# An antibody Fv against a dinoflagellate sulfhydryl oxidase

Target, sulfhydryl oxidase from Dinophyceae: MASLAETNETKDICGAQWLLLWSTAAYAPENPSKDDKVALDIFFNKFQDLCRHGPYAQGYSNALRDHGPAPTSSRRELMLWLCMAENRCRTTAGLATIRCRYSDLMSRWRYADGYL

Starting Fv, each chain numbered sequentially: VH: DVQLQESGPSLVKPSQTLSLTCSVTGDKEFFLTWSWIRKFPGNRLEYMGYVYMGGNREYNPSLKSRISITRDTSKNQYYLDLNSVTTEDTATYYCANGALKYWGQGTLVTVSA VL: DIVLTQSPATLSVTPGNSVSLSCRASQSVFNISHWYQQKSHESPRLLIKFAAELESGIPSRFSGSGSGTDFTLSINSVETEDFGMYFCQQNRFEQYTFGGGTKLEIK

All structures and binding outcomes described here were computed rather than measured.

## Heavy N56S

Heavy N56 lay against target E77 and hydrogen-bonded to it through the backbone. After the mutation, the modelled interface was plausibly as stable as before. Serine kept both contacts and added a hydrogen bond to E77, apparently an even exchange. The starting design remained the baseline.

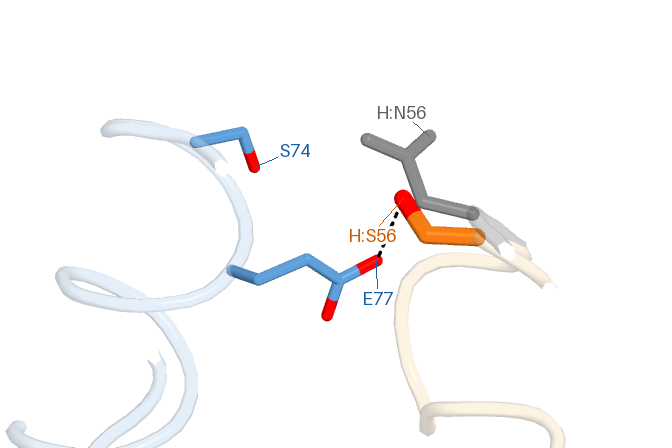
Heavy N56S near target S74 and E77, with the old side chain gray, the new one orange and the target blue. Each close-up shows one of several predicted models, with close polar atoms joined by dashes; the text goes by what most predictions agree on, which may be fewer bonds.

## Heavy G54M and N56G

The backbone of heavy G54 bonded to target R76 and E77, while heavy N56 also held E77. The predicted verdict on binding was strongly unfavorable. No reliable complex emerged; methionine may have crowded the loop, or glycine loosened it.

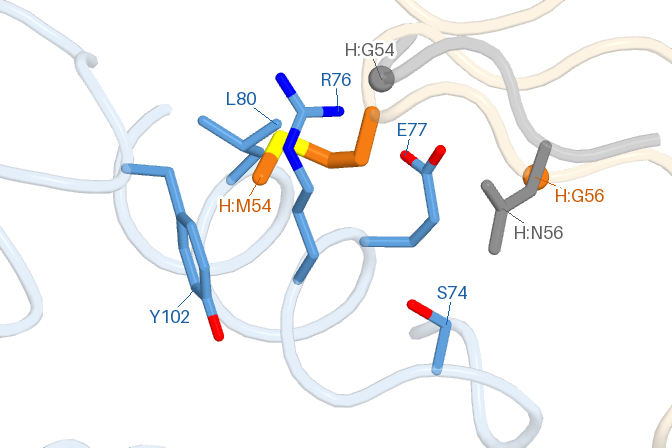
Heavy G54M and N56G near target S74, R76 and E77.

## Heavy L32F

Heavy L32 had no consistent contact with the target. Against the baseline, this mutant was predicted to bind far more tightly. Phenylalanine reached target H67, P71, E77, L80, W81 and M84, probably filling a largely hydrophobic hollow that leucine could not span. It became the baseline.

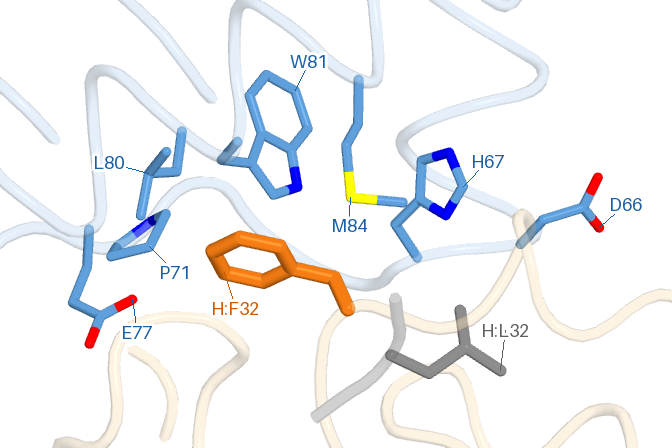
Heavy L32F amid target H67, P71, E77, L80, W81 and M84.

## Heavy F30T and F32Y, light F30S

Heavy F30 rested on target D66 and R88, heavy F32 occupied the hollow, and light F30 covered target I42 and K46. Carrying these mutations, the binder was expected to attach far less firmly. Its placement became uncertain, perhaps because two rings were lost and the third acquired a hydroxyl that was costly to bury.

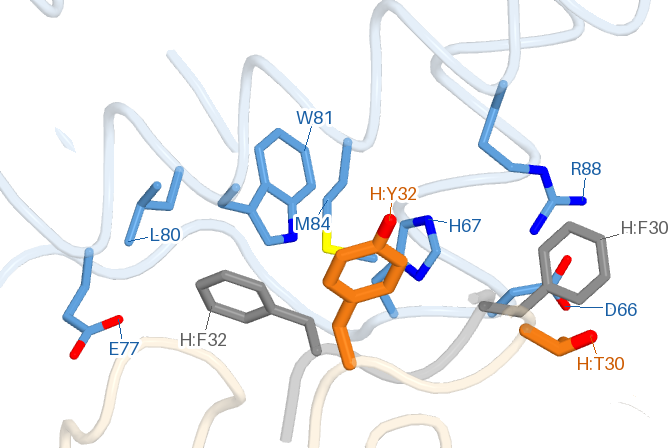
Heavy F30T and F32Y near target D66, H67, W81 and R88.

## Heavy G54A, light F50I

Heavy G54 made a backbone bond to target E77, and light F50 lay across target L64 and R65. The mutant's affinity was estimated to be far below the baseline's. No dependable structure resulted. Isoleucine may have been a poor substitute for a flat ring against arginine, though the mutations were not separated.

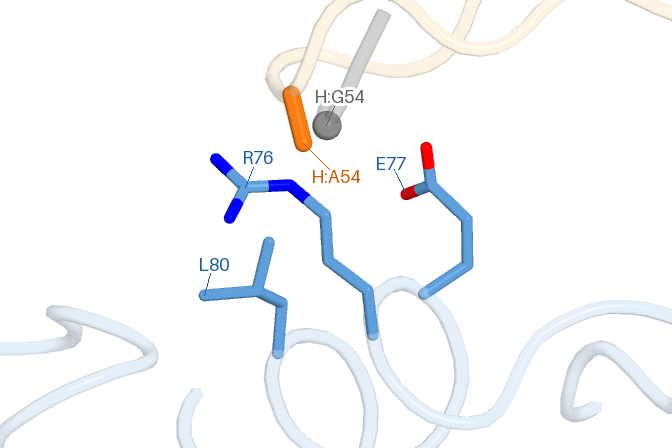
Heavy G54A near target R76, E77 and L80.

## Heavy F32W, light I32R

Heavy F32 filled the hollow around target W81, whereas light I32 only grazed target N45. With both mutations, the computed interface was plausibly more stable. Arginine lay against N45 and formed a salt bridge with target D41. Tryptophan retained only target H67, although heavy M53 gained target L80 and heavy A99 gained H67; several light-chain contacts disappeared. The new charge pair may have helped, but neither mutation could be credited alone. Both entered the baseline.

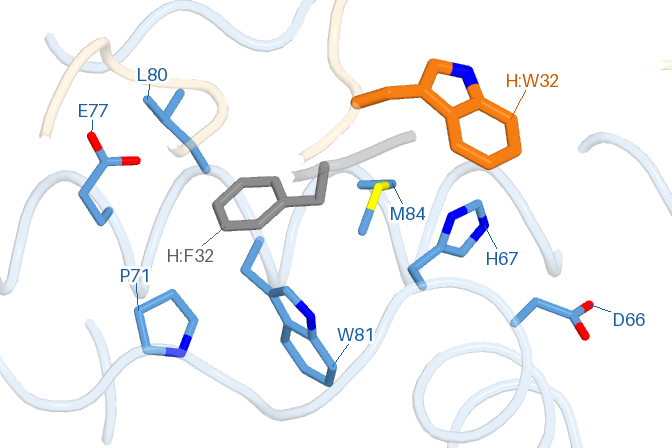
Heavy F32W near target H67, L80, W81 and M84.

## Heavy G55F, N56L and A99E

Heavy G55 and N56 made backbone bonds to target E77, and heavy A99 touched target D66 and H67. For this trio, the predicted verdict was decidedly unfavorable. The Fv found no well-defined position. Bulk in the glycine-rich loop or repulsion between the new glutamate and D66 could have been responsible.

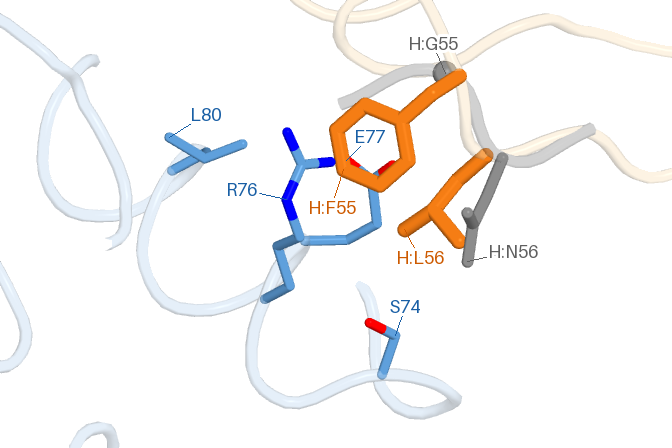
Heavy G55F and N56L near target S74, R76 and E77.

## Heavy Y52G and M53L, light F93L

Heavy Y52 lay on target P71 and E77, heavy M53 lay on target L80 and M84, and light F93 had no stable contact. Set beside the baseline, the mutant was predicted to bind more tightly.

Heavy G52 scarcely reached E77, but heavy L53 bonded to it through the backbone and nestled against target L80, W81 and M84. Heavy W32 gained target W81 and A85, heavy N56 gained a bond to target S73, and light L93 met target K37, V38 and D41. Removing tyrosine may have let its neighbors settle closer, with the leucines supplying nonpolar contact. All three mutations were carried forward.

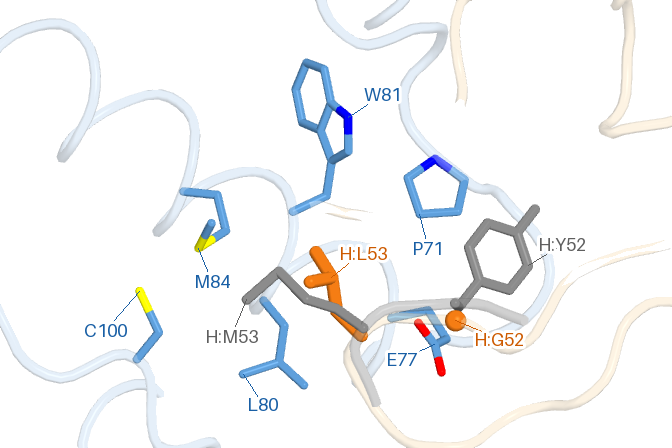
Heavy Y52G and M53L near target P71, E77, L80, W81 and M84.

## Heavy G55R, light R92K

Heavy G55 held target E77 through its backbone, and light R92 formed a salt bridge with target D41. With these changes, the Fv was expected to hold much less firmly. The complex could not be modelled reliably. Lysine preserved the charge, so suspicion fell more on the lost glycine, though arginine's geometry might also have mattered.

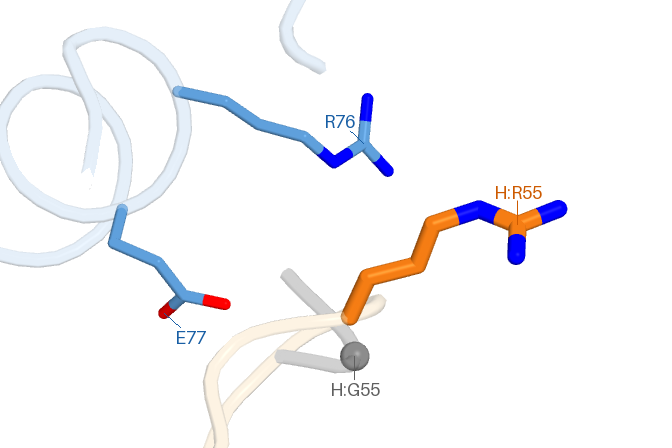
Heavy G55R near target R76 and E77.

## Heavy W32Y, N56S and K101D

Heavy W32 contacted target H67, W81, M84 and A85; heavy N56 bonded to target S73, S74 and E77; heavy K101 paired with target D66. Estimated affinity fell far short of the baseline's. No credible binding mode remained. Serine had been tolerated earlier, pointing instead to the tyrosine or to an aspartate facing D66.

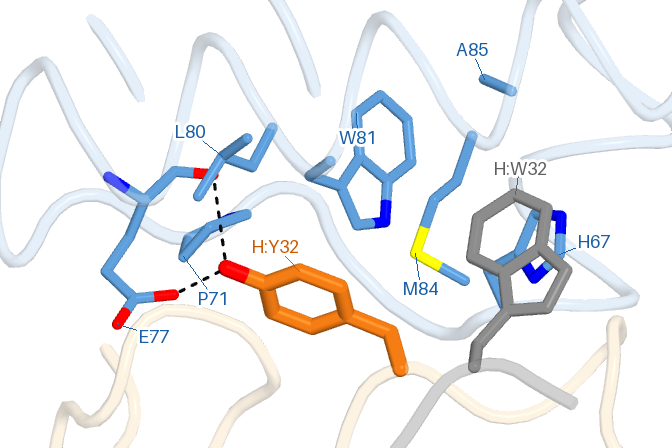
Heavy W32Y near target H67, W81, M84 and A85.

## Heavy Y50L and G55S, light F30P

Heavy Y50 brushed target P71, heavy G55 bonded to target E77, and light F30 covered target I42 and K46. The modelled interface was plausibly much less stable afterward. The arrangement was too uncertain to read, but serine and proline both restricted backbone freedom, and two aromatic rings were gone.

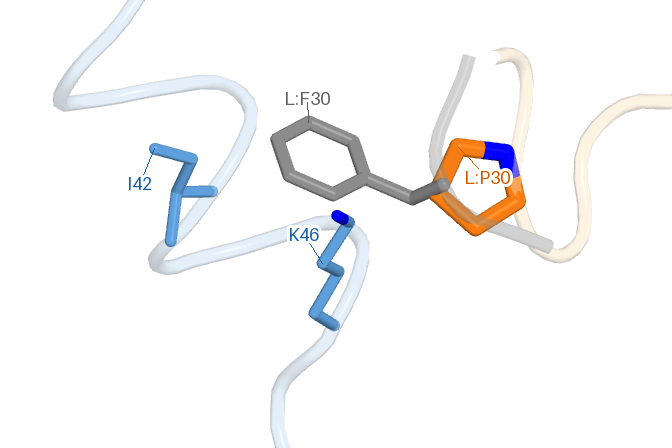
Light F30P near target I42 and K46.

## Heavy E29L and A99S, light R32N

Heavy E29 touched target T91, heavy A99 lay against target H67 with a bond between their backbones, and light R32 engaged target D41 and N45. Here the computed verdict was sharply unfavorable. No trustworthy contacts were available to explain the loss.

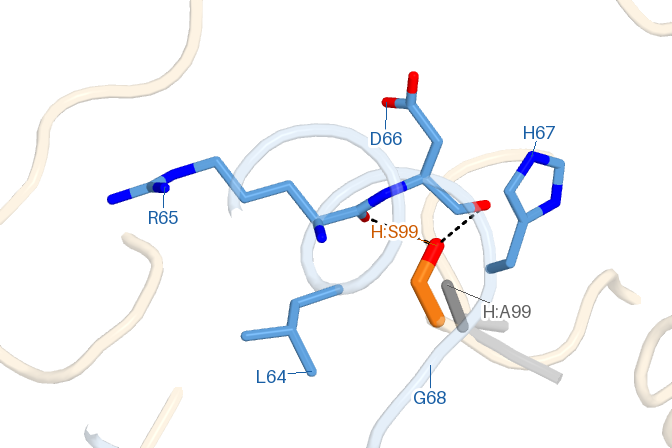
Heavy A99S near target D66, H67 and G68.

## Heavy N56R, light E94Y and Y96M

Heavy N56 bonded to target S73, S74 and E77. Light E94 touched target P71 and bonded to the backbone of T72 and S73, while light Y96 rested on target P69. Relative to the baseline, binding was predicted to be far weaker. The Fv had no settled orientation, possibly because all three mutations disturbed its hold on one target loop.

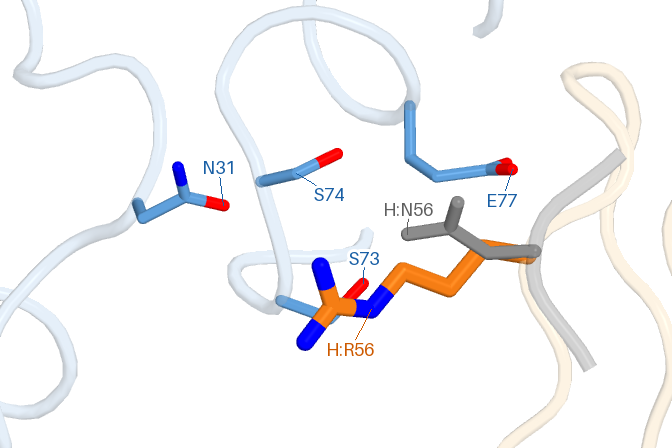
Heavy N56R near target S73, S74 and E77.

## Heavy G54A and N56S, light R32A

Heavy G54 bonded to target R76 and E77, heavy N56 to target S73, S74 and E77, and light R32 paired with target D41. Thus altered, the binder was expected to attach about as firmly, and the baseline stood.

Heavy A54 lay against R76 and E77, and both new heavy residues kept backbone bonds to E77. Light A32 lost contact, while light N31 gained a bond to target K46. The salt bridge therefore seemed dispensable here, and alanine's fit cast more suspicion on light F50I in the earlier pair.

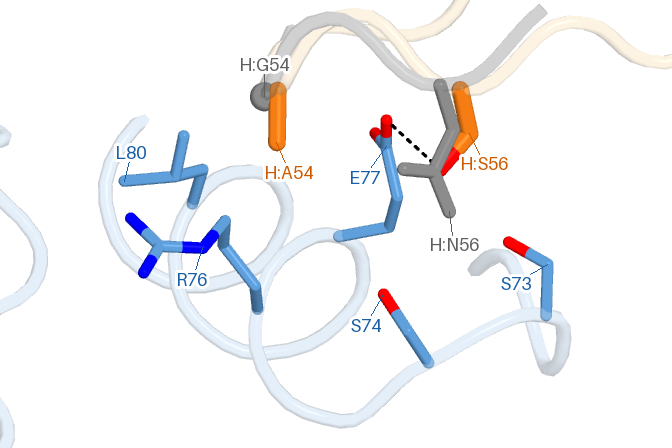
Heavy G54A and N56S near target S73, S74, R76 and E77.

## Heavy W32F and G54K

Heavy W32 sat against target H67, W81, M84 and A85, and heavy G54 bonded to target R76 and E77. The affinity estimate was far lower than the baseline's. No convincing complex formed. Since phenylalanine had served well before, a long, positive lysine beside R76 was the likelier cause.

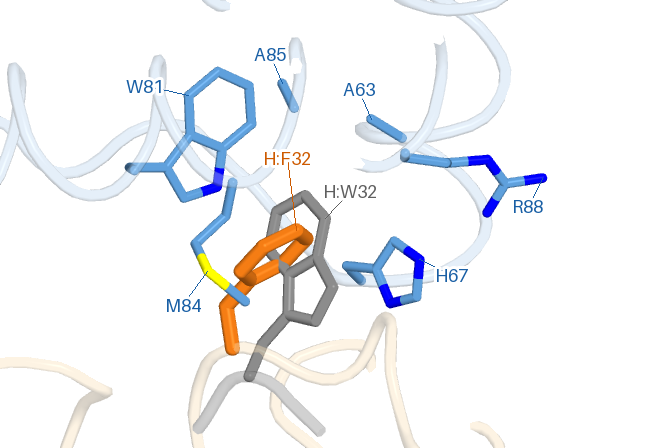
Heavy W32F near target H67, W81, M84 and A85.

## Heavy G52R

Heavy G52 made only glancing contact with target E77. After this mutation, the predicted interface was plausibly far less stable. Despite the nearby acid, arginine yielded no reliable fit. Tyrosine had once been accommodated here, so either the repacked neighbors left no room or a buried charge was unwelcome.

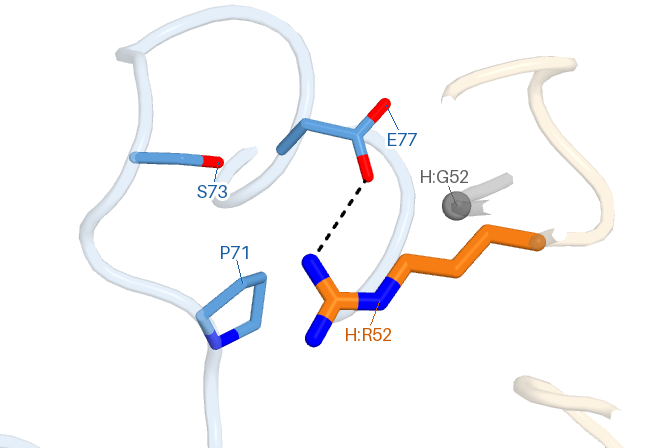
Heavy G52R near target P71, S73 and E77.

## Heavy A99T, light F30W

Heavy A99 lay against target H67, backbone bonded to backbone, and light F30 covered target I42 and K46. For this pair, the predicted verdict was heavily unfavorable. Threonine only skimmed target D66, H67 and G68, and tryptophan shifted to target D41. Heavy W32 lost target A85, heavy L53 lost target W81, and heavy N97 lost its bond to the D66 backbone. The larger side chains may have pried the Fv out of position.

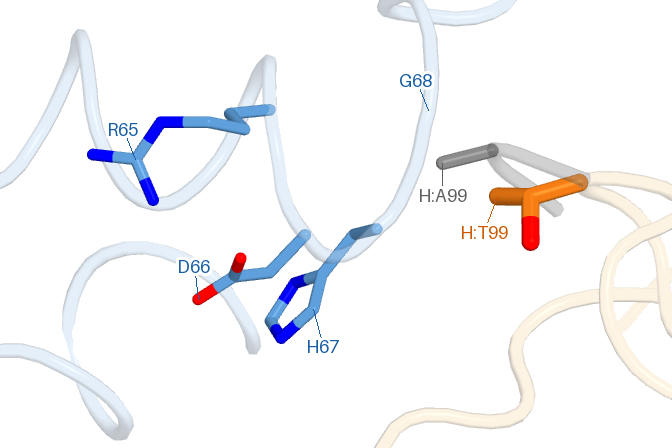
Heavy A99T near target D66, H67 and G68.

## What the target wants from a binder

The best design carried heavy L32W, Y52G and M53L with light I32R and F93L, and was predicted to bind far better than the start.

Final sequence: VH: DVQLQESGPSLVKPSQTLSLTCSVTGDKEFFWTWSWIRKFPGNRLEYMGYVGLGGNREYNPSLKSRISITRDTSKNQYYLDLNSVTTEDTATYYCANGALKYWGQGTLVTVSA VL: DIVLTQSPATLSVTPGNSVSLSCRASQSVFNRSHWYQQKSHESPRLLIKFAAELESGIPSRFSGSGSGTDFTLSINSVETEDFGMYFCQQNRLEQYTFGGGTKLEIK

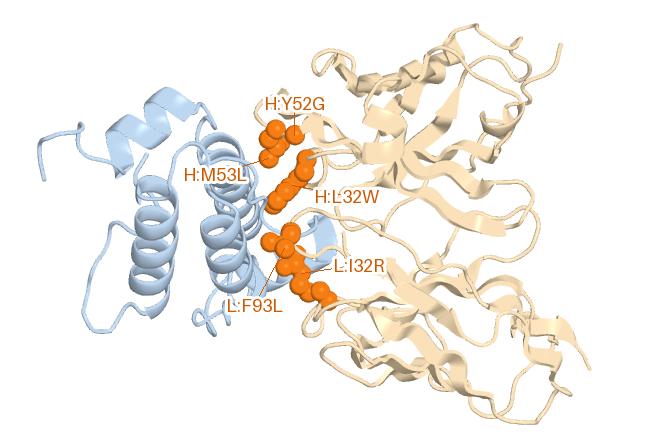
The final complex, with the target pale blue, the binder pale orange and the mutated side chains as orange spheres.

The predictions favored phenylalanine or tryptophan at heavy 32 and a nonpolar side chain at heavy 53, against target L80, W81 and M84. Target E77 was held by the backbone of heavy 53 to 56, which favored small residues: glycine or alanine at 54, glycine at 55, and asparagine or serine at 56. Heavy A99 suited the close approach to target H67.

Around this core, the favored design placed heavy K101 against target D66, light R92 against D41, light E53 against R65, and light E94 along the backbone of T72 and S73. Light F30 covered target I42 and K46, light F50 rested on R65, and light L93 lay over V38.

The predictions argued against arginine at heavy 52. They also disfavored tyrosine at heavy 32, bulk at heavy 54 to 56, and replacing heavy G55, heavy A99 or light F30, although those warnings rested on combined mutations.